# Substitutions in a minibinder against a Kushneria LprI-domain protein

The target was the lysozyme inhibitor LprI N-terminal domain-containing protein from Kushneria.

Target sequence: MKRSLWLLLLSLPATPAPAGDIHELLCTTESGFAERMARDRDARIPLAEELENADEMARRMLRTLEGADEQRYSEADRATLTDRPLAWYSRKYRLVMRLIYTNPEYTGATPGHIAQLYLEQCLAHYRD

Starting minibinder sequence: KLEKIKKALNSFNFKDDPAEKKKMVKLVYLASKNKSEEEKEDFYAPILSYLITNHGSKLAGHLLWYLDDEEEIEALDDDFDDEELLEILEDE

Co-folded model of the target and the binder:
């Protein structure tokens, strides 16, 4: 009896890639916002001026979620985040700006460290 | 009201009881739900700063992601009595 049929099994159709986790896209993008906020702090942009950027960051987040790759992130998954109002995102970003600029635990932290902390906490929230 | 929340949060056992994180989220939600947008931000910021200083940035991040998210807060699997939490907030 020939066992060459097992070699044909090596040509199995490629399994589809697992669906992406939209929260990884969210957390990665927002960690980039947090890094920019900390760089702006180090460049001595006043907090009041920085806070004016929160709405544009929120719009950018929503555009990123709406434009996310449909082959990787289903419309239903994207909608769980895009159905939240702009104000919810912009308030979060203003709170993060205030923390980065004024809280002693962060005022000495580098932009890269802050980005990593944000990413870790964001991912941990959605894993729970 | 803010000082009452800080004292309550200081007494929670976040390390040994994951339900305490849910209790924190719900307490802050109940304390803030009737505030205007401007009032909410000024209310949340000192709470987040308190948590970072006294309990660590991970716990503050947990609260941050739930702030004013009624749908996600209602989806929390918890057994807390709203009246018990509201008693913490009442002024005597």
């Amino acid at each position: 009896m020939k066992r060459s049929l097992w070699l044909l099994l090596l040509s199995l159709p490629a399994t589809p890639a697992p669906a992406g986790d939209i929260h990884e896209l969210l957390c990665t993008t927002e960690s980039g916002f947090a890094e920019r906020m900390a760089r702006d702090r180090d460049a001595r942009i006043p907090l009041a001026e920085e806070l004016e950027n929160a709405d544009e960051m929120a719009r950018r987040m929503l555009r990123t979620l709406e434009g996310a790759d449909e082959q990787r992130y289903s419309e239903a998954d994207r909608a769980t985040l895009t159905d939240r109002p702009l104000a919810w995102y912009s308030r979060k970003y203003r709170l993060v700006m205030r923390l980065i600029y004024t809280n002693p635990e962060y005022t000495g932290a580098t932009p890269g460290h802050i980005a990593q902390l944000y990413l870790e906490q964001c991912l941990a929230h959605y894993r729970d | 009201k803010l000082e009452k929340i800080k004292k309550a949060l200081n007494s929670f056992n976040f390390k040994d009881d994951p339900a305490e994180k849910k209790k924190m989220v719900k307490l802050v939600y109940l304390a803030s739900k009737n505030k205007s947008e401007e009032e909410k931000e000024d209310f949340y910021a000192p709470i987040l700063s308190y948590l970072i200083t006294n309990h660590g940035s991970k716990l503050a991040g947990h609260l941050l992601w739930y702030l004013d998210d009624e749908e996600e807060i209602e989806a929390l699997d918890d057994d807390f009595d709203d009246e018990e939490l509201l008693e913490i907030l009442e002024d005597e």

All structures and binding outcomes described here were predicted by computation, and none was measured in an experiment.

## Trial 1: Leucine in place of Asp68

Asp68, in a binder loop, lay against the target's Arg91 and formed a salt bridge with it. With leucine there, the design was predicted to bind more weakly than the start, which remained the working design. Leucine touched target Trp88, Arg91 and Lys92, and took over a backbone hydrogen bond to Trp88 from binder Leu67. The added packing apparently did not repay the lost charge pair.

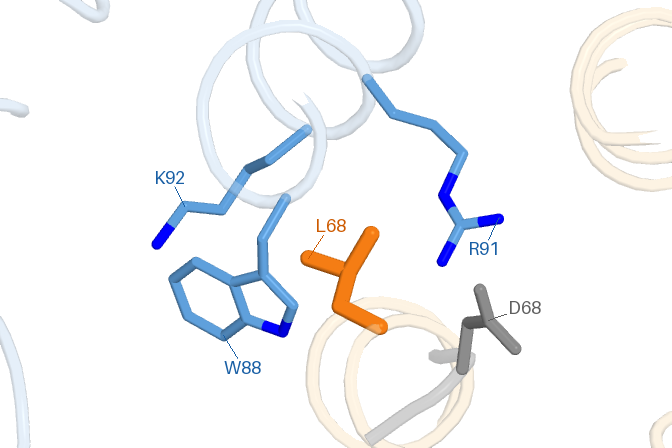
Leucine (orange) in place of Asp68 (gray), with target Trp88, Arg91 and Lys92 in blue. Dashes in these pictures mark polar contacts in a single prediction; only those that persist from model to model count as bonds in the text.

## Trial 2: Phenylalanine in place of Asp68

An aromatic ring next replaced the same partner of target Arg91. Predicted binding was again weaker. Phenylalanine reached target Arg91, Lys92 and Leu95, but the salt bridge vanished and binder Tyr44 left Arg91. A larger nonpolar group seemed no remedy for the missing carboxylate.

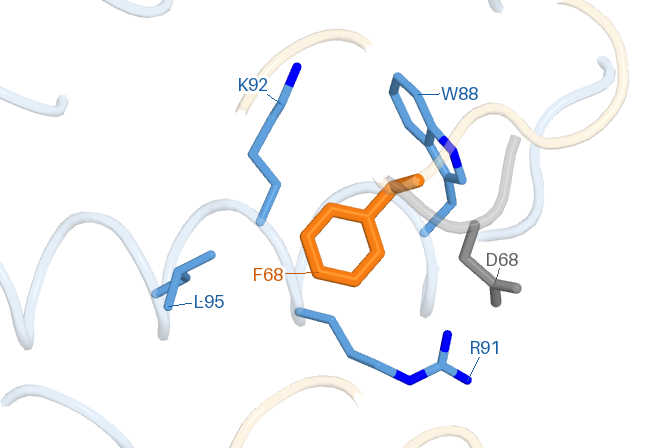
Phenylalanine in place of Asp68, with target Trp88, Arg91, Lys92 and Leu95.

## Trial 3: Glutamate in place of Ala45, arginine of Lys58, alanine of Leu64 and glycine of Tyr66

Ala45, in binder helix 3, grazed target Leu95 and Arg98. In helix 4, Lys58 brushed target Gln121, Leu64 rested on target Lys92 and Leu95, and Tyr66 on target His125. The variant was predicted to bind more weakly. Glu45 settled against Leu95 and Arg98, but Ala64 and Gly66 kept little or no contact. Those losses may have outweighed the gain, though no substitution was isolated.

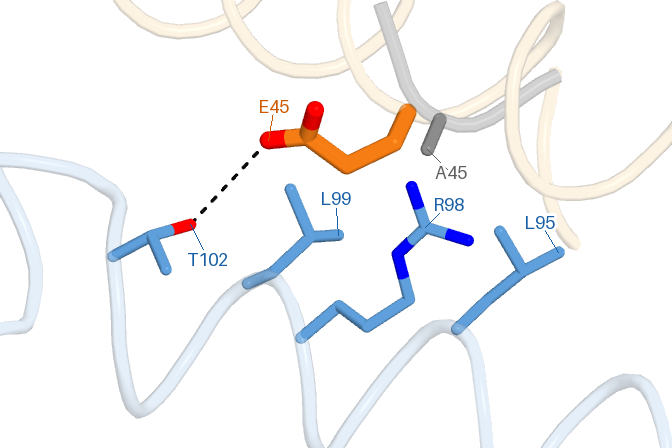
Glutamate in place of Ala45, with target Leu95, Arg98, Leu99 and Thr102.

## Trial 4: Glycine in place of Glu41 and asparagine of Gly61

Glu41, in helix 3, lay against target Arg94 and Leu95 and paired its charge with Arg94 and Arg98. Gly61, in helix 4, skimmed target Gln121. Much weaker binding was predicted, and no reliable complex emerged. Lost salt bridges, a less stable helix or crowding at position 61 could each have contributed.

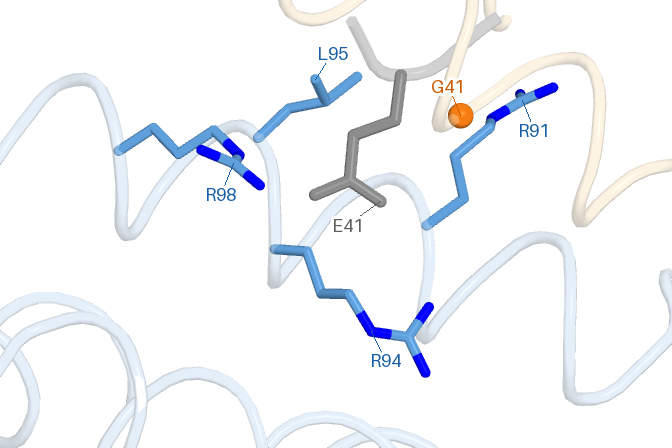
Glycine in place of Glu41, with target Arg91, Arg94, Leu95 and Arg98.

## Trial 5: Valine in place of Leu64

This substitution shortened the side chain resting on target Lys92 and Leu95. The design was predicted to bind far more weakly, and its placement became uncertain. Lost reach alone was a doubtful explanation, since the alanine-containing variant of trial 3 suffered less. Valine branches close to the backbone, which may have suited this helical site poorly.

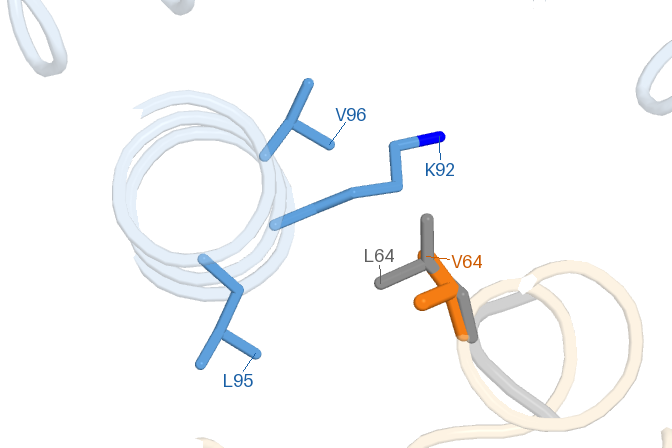
Valine in place of Leu64, with target Lys92, Leu95 and Val96.

## Trial 6: Serine in place of Lys58 and valine of Leu64

The same valine was combined with a shortening of Lys58, which scarcely reached target Gln121. Once more, predicted binding fell far below that of the working design, without a dependable model of the contacts. Valine alone had produced such a loss, and serine offered no evident rescue.

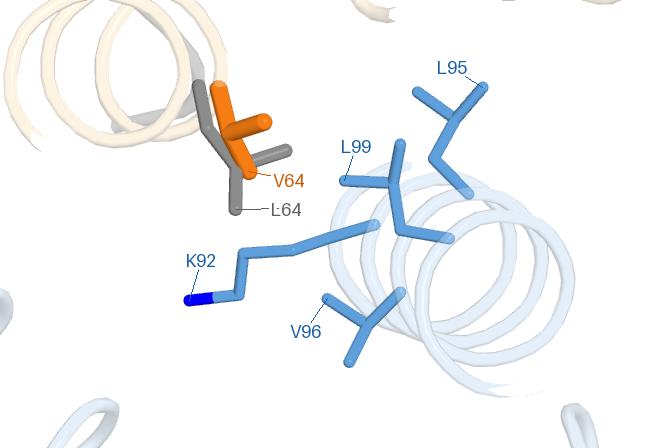
Valine in place of Leu64, with target Lys92, Leu95, Val96 and Leu99.

## Trial 7: Leucine in place of Glu41, tyrosine of Ile52, alanine of Ser57 and valine of Leu64

Ile52, in helix 3, touched target Leu99, Asn103, Glu105 and Tyr106, while Ser57, in helix 4, hydrogen-bonded to target Gln121. They changed along with the salt-bridging Glu41 and the packed Leu64. This combination was predicted to bind much more weakly and could not be placed reliably. Because Val64 could account for that, little was learned about the others.

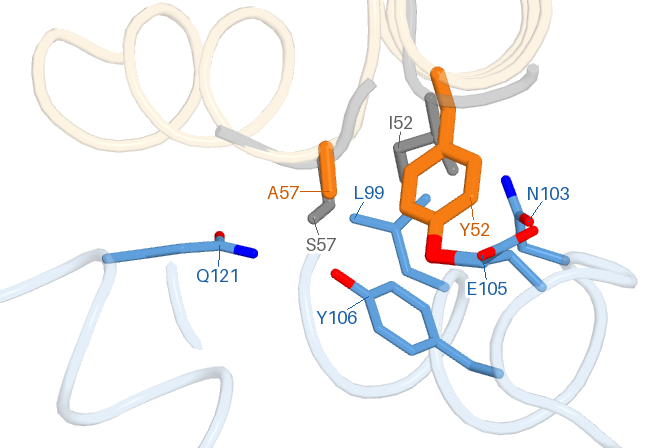
Tyrosine in place of Ile52 and alanine in place of Ser57, with target Leu99, Asn103, Glu105, Tyr106 and Gln121.

## Trial 8: Glutamine in place of Glu41, methionine of Leu48, tyrosine of Thr53 and histidine of Asp69

Glu41 paired with target Arg94 and Arg98, and the loop residue Asp69 with target Arg84. In helix 3, Leu48 covered target Leu95 and Leu99, and Thr53 grazed target Asn103. Predicted binding weakened sharply. No trustworthy contacts were available to explain why, although removing acids that faced arginines was a plausible cause.

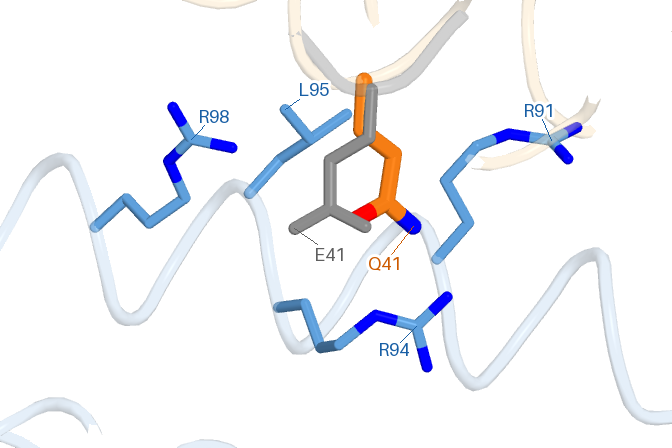
Glutamine in place of Glu41, laid onto the earlier design's pose, with target Arg91, Arg94, Leu95 and Arg98.

## Trial 9: Alanine in place of Glu72

Glu72, in helix 5, formed a salt bridge with target Arg84. The alanine variant was predicted to bind about as tightly and was not kept. Alanine made no lasting contact, so the bridge appeared dispensable, perhaps because binder Asp69 also paired with Arg84.

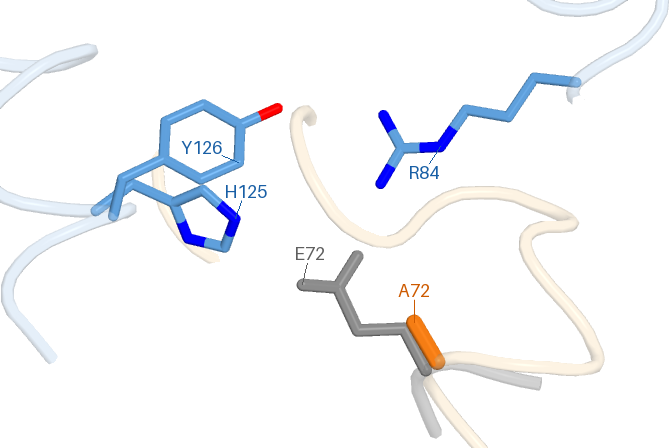
Alanine in place of Glu72, with target Arg84, His125 and Tyr126.

## Trial 10: Leucine in place of Asp42

Asp42, in helix 3, paired with target Arg98. Leucine left predicted binding essentially unchanged, and the working design stood. The new side chain only brushed Arg98, but binder Glu41 still bridged to that arginine, probably cushioning the loss.

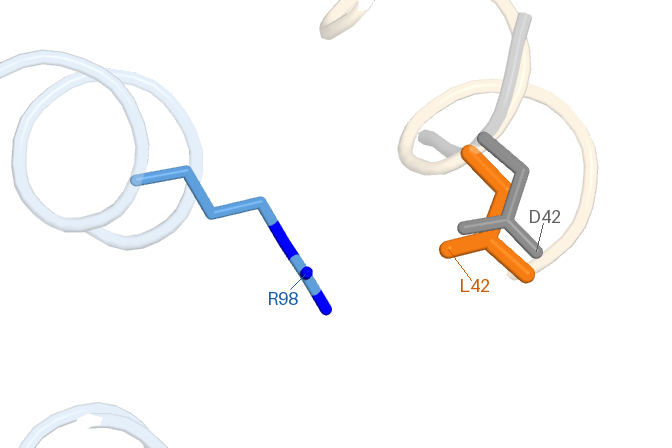
Leucine in place of Asp42, with target Arg98.

## Trial 11: Leucine in place of Ala45

The methyl group of Ala45 only just reached target Leu95 and Arg98. With leucine, the binder was predicted to bind far more tightly and became the working design. Leu45 nestled against target Leu95, Arg98 and Leu99 without costing contacts elsewhere. It probably filled an underpacked space, burying nonpolar surface on the leucines and the arginine's hydrocarbon stem.

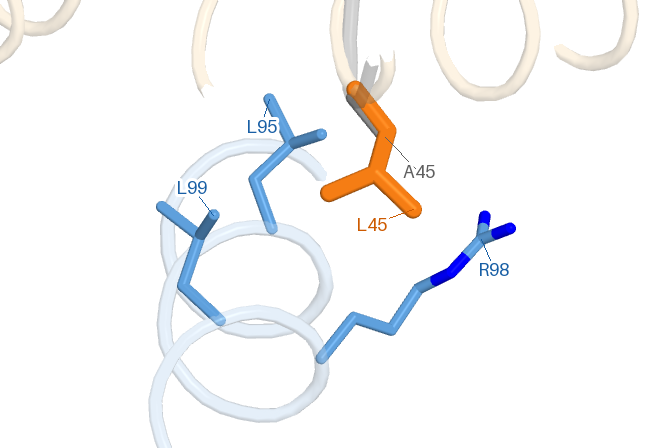
Leucine in place of Ala45, with target Leu95, Arg98 and Leu99.

## Trial 12: Phenylalanine in place of both Leu45 and Trp65

Leu45 covered target Leu95, Arg98 and Leu99, while Trp65, in helix 4, spanned target Tyr118, Gln121, Cys122, His125 and Tyr126. Tighter binding was predicted, and both substitutions were carried forward. Phe45 kept the same neighbors, and Phe65 lost only Tyr126. The rings may have fitted more snugly, but the contacts did not explain the gain or show which was responsible.

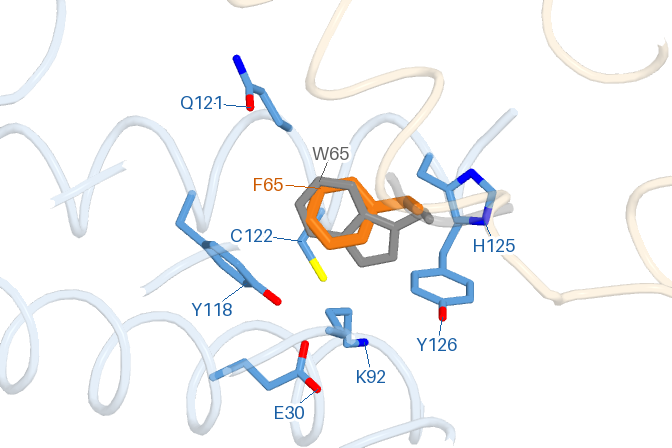
Phenylalanine in place of Trp65, with target Glu30, Lys92, Tyr118, Gln121, Cys122, His125 and Tyr126.

## Trial 13: Leucine in place of Asp68

In the new working design, Asp68 still paired with target Arg91. Here the leucine variant was predicted to bind much more weakly. Leu68 lay against target Trp88 and Lys92 and its backbone bonded to Trp88, but it no longer engaged Arg91. This strengthened the inference that the site called for an acid.

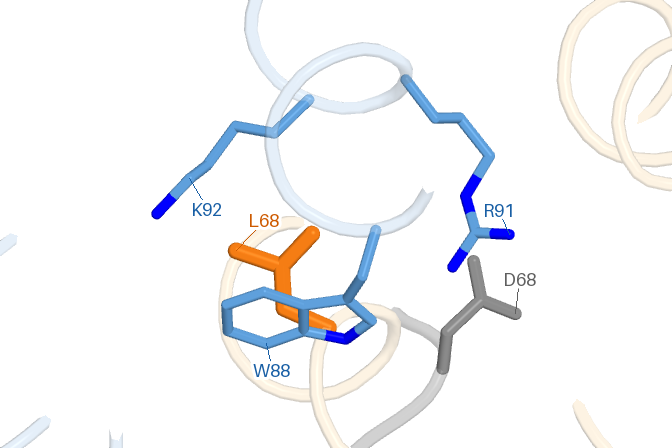
Leucine in place of Asp68, with target Trp88, Arg91 and Lys92.

## Trial 14: Isoleucine in place of Glu37, aspartate of Glu41, leucine of Phe65 and tyrosine of Asp69

Glu37, in helix 3, now grazed target Ala87 and Arg91, while Glu41 engaged target Arg91, Arg94, Leu95 and Arg98. Phe65 covered the target's Tyr118 to His125 patch, and Asp69 paired with target Arg84. A large loss of binding was predicted.

The shorter Asp41 bridged to Arg91 and Arg94 but gave up Arg98 and its packing. Leu65 retained only His125, Tyr69 traded a salt bridge for packing against target Arg84 and Trp88, and Ile37 remained marginal. Several of these losses may have added up.

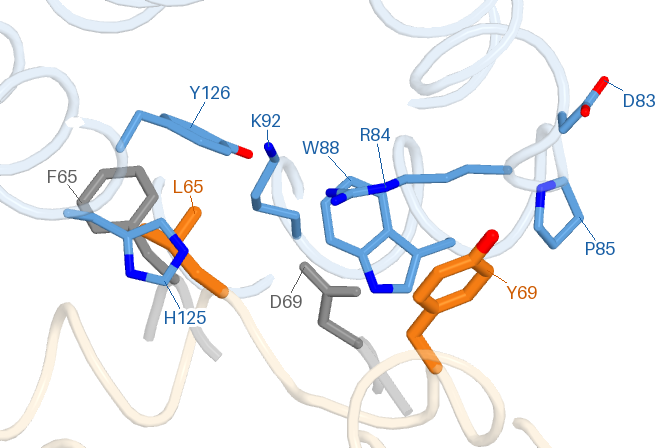
Leucine in place of Phe65 and tyrosine in place of Asp69, with target residues including Arg84, Trp88 and His125.

## Trial 15: Phenylalanine in place of Leu48 and valine of Ile52

Leu48 sat on target Leu95 and Leu99, and Ile52 on Leu99 and the adjoining target loop. Together the substitutions weakened predicted binding. Phe48 kept its partners, but Val52 lost Leu99, and binder Glu41 lost target Leu95 and Arg98. Redistributing bulk may have unsettled the seating of helix 3.

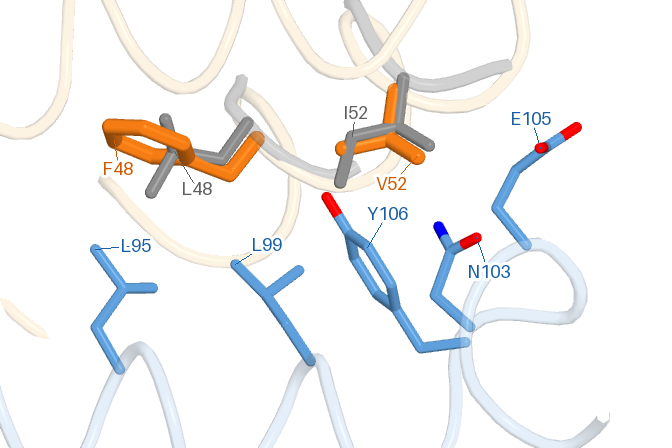
Phenylalanine in place of Leu48 and valine in place of Ile52, with target Leu95, Leu99, Asn103, Glu105 and Tyr106.

## Trial 16: Aspartate in place of Ser49

Ser49, in helix 3, lightly touched target Leu99 and Asn103. Predicted affinity hardly moved, so serine stayed. Binder Asp49 and Thr53 gained hydrogen bonds to Asn103, which perhaps merely replaced similar bonds to water.

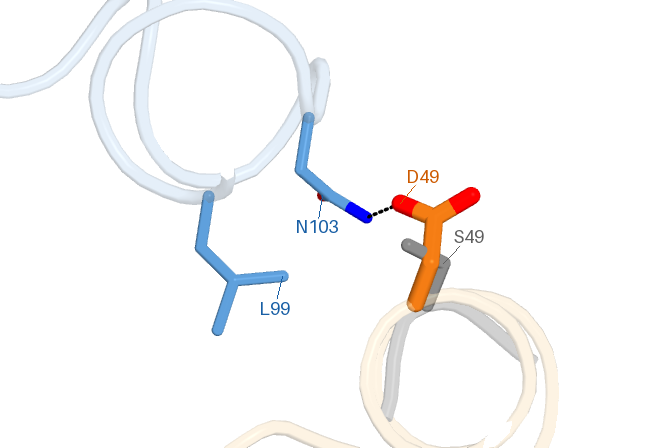
Aspartate in place of Ser49, with target Leu99 and Asn103.

## Trial 17: Aspartate in place of Glu37, valine of Leu59, glutamine of Phe65 and alanine of Glu72

Glu37 skimmed target Ala87 and Arg91, and Phe65 lay on target Tyr118, Gln121, Cys122 and His125. Leu59, in helix 4, had no persistent target contact, nor by now did Glu72. The variant was predicted to bind more tightly and became the working design.

Asp37 formed a salt bridge with Arg91. Gln65 stayed against His125 and hydrogen-bonded to target Lys92 and Tyr118, with a backbone hydrogen bond to target Arg84. Val59 and Ala72 remained unengaged. Binder Lys21, Lys58 and His62 gained contacts with target Asp128, Gln121 and His125, respectively, while some contacts elsewhere lapsed. The richer polar network was a likely contributor, but no single substitution could be credited.

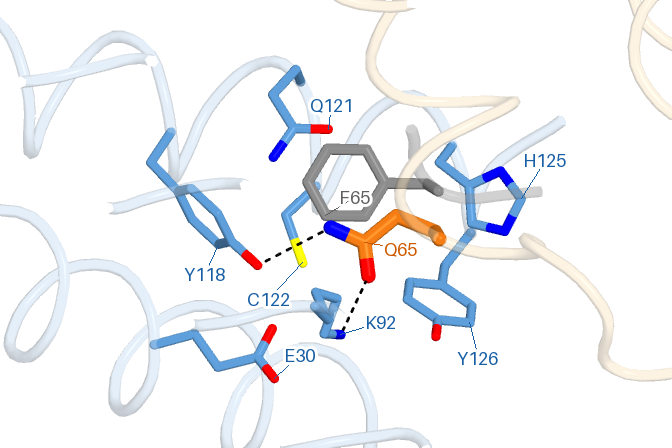
Glutamine in place of Phe65, with target residues including Lys92, Tyr118, Gln121 and His125.

## Trial 18: Proline in place of Glu41, arginine of Leu48, valine of Ile52 and glutamate of Gln65

Glu41 bridged target Arg94 and Arg98, Leu48 and Ile52 shared target Leu99, and Gln65 bonded to target Lys92 and Tyr118. Far weaker binding was predicted, with no credible arrangement of the complex. Proline within a helix and a charge against nonpolar surface were both plausible causes, neither tested alone.

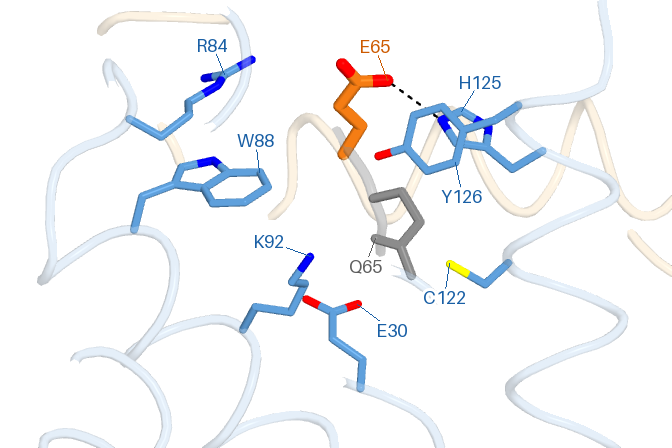
Glutamate in place of Gln65, with target residues including Glu30, Arg84, Lys92 and His125.

## Trial 19: Asparagine in place of Tyr66 and leucine of Asp68

Tyr66 leaned on target His125 and made a backbone hydrogen bond to target Trp88, while Asp68 paired with target Arg91. The variant was predicted to bind more weakly and was set aside. Asn66 scarcely reached His125, and Leu68 touched Trp88 and Arg91 without a salt bridge. Binder Lys40 now had its positive charge near Arg91, suggesting that repulsion compounded the lost attraction.

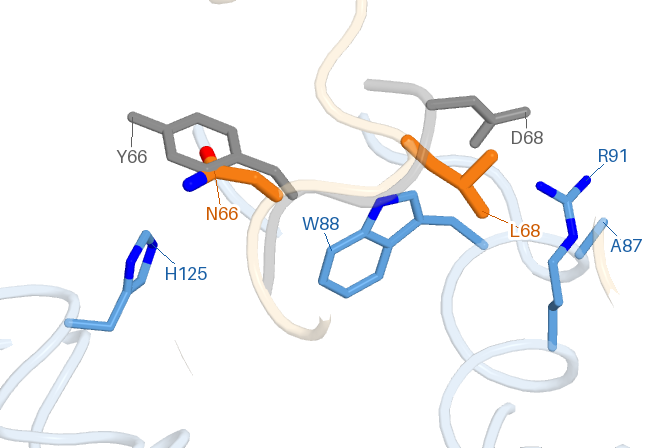
Asparagine in place of Tyr66 and leucine in place of Asp68, with target Ala87, Trp88, Arg91 and His125.

## The final design

The working design from trial 17 was the best overall and was predicted to bind far more tightly than the start, through a confidently modelled interface. It carried Asp37, Phe45, Val59, Gln65 and Ala72.

Final sequence: KLEKIKKALNSFNFKDDPAEKKKMVKLVYLASKNKSDEEKEDFYFPILSYLITNHGSKVAGHLLQYLDDEEAIEALDDDFDDEELLEILEDE

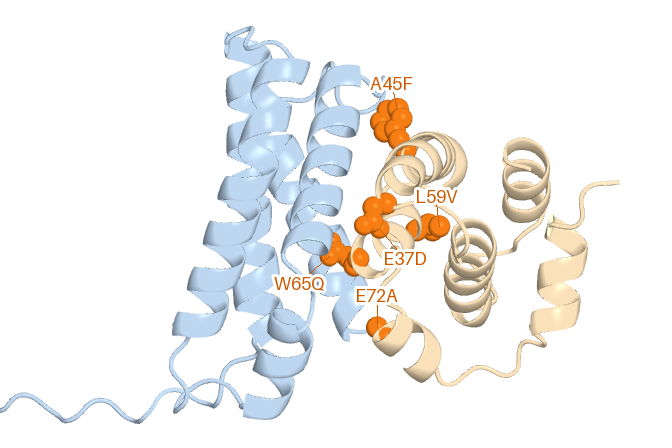
The final complex, with the target pale blue, the binder pale orange and side chains that differ from the start as orange spheres.

## What the predictions favored

The predictions favored a well-filled hydrophobic contact bordered by acids. Binder positions 45, 48 and 52 covered the surface around target Leu95 and Leu99. A large nonpolar residue at 45 gave the clearest gain, while leucine at 48 and isoleucine at 52 were never bettered. Binder position 64 preferred leucine against target Lys92. Position 65 accommodated an aromatic ring or a hydrogen-bonding glutamine near target Tyr118 and His125, though it was never varied alone.

Among the binder's acids, Asp68 opposite target Arg91 had the firmest support. Glu41, facing target Arg94 and Arg98, and Asp69, facing target Arg84, seemed worth keeping on the evidence of combined substitutions, whereas binder Asp42 and Glu72 were individually dispensable. The predictions argued most clearly against valine at 64 and a hydrophobic residue at 68, even one that added contacts, and more tentatively against helix breakers at 41 or a charge at 48.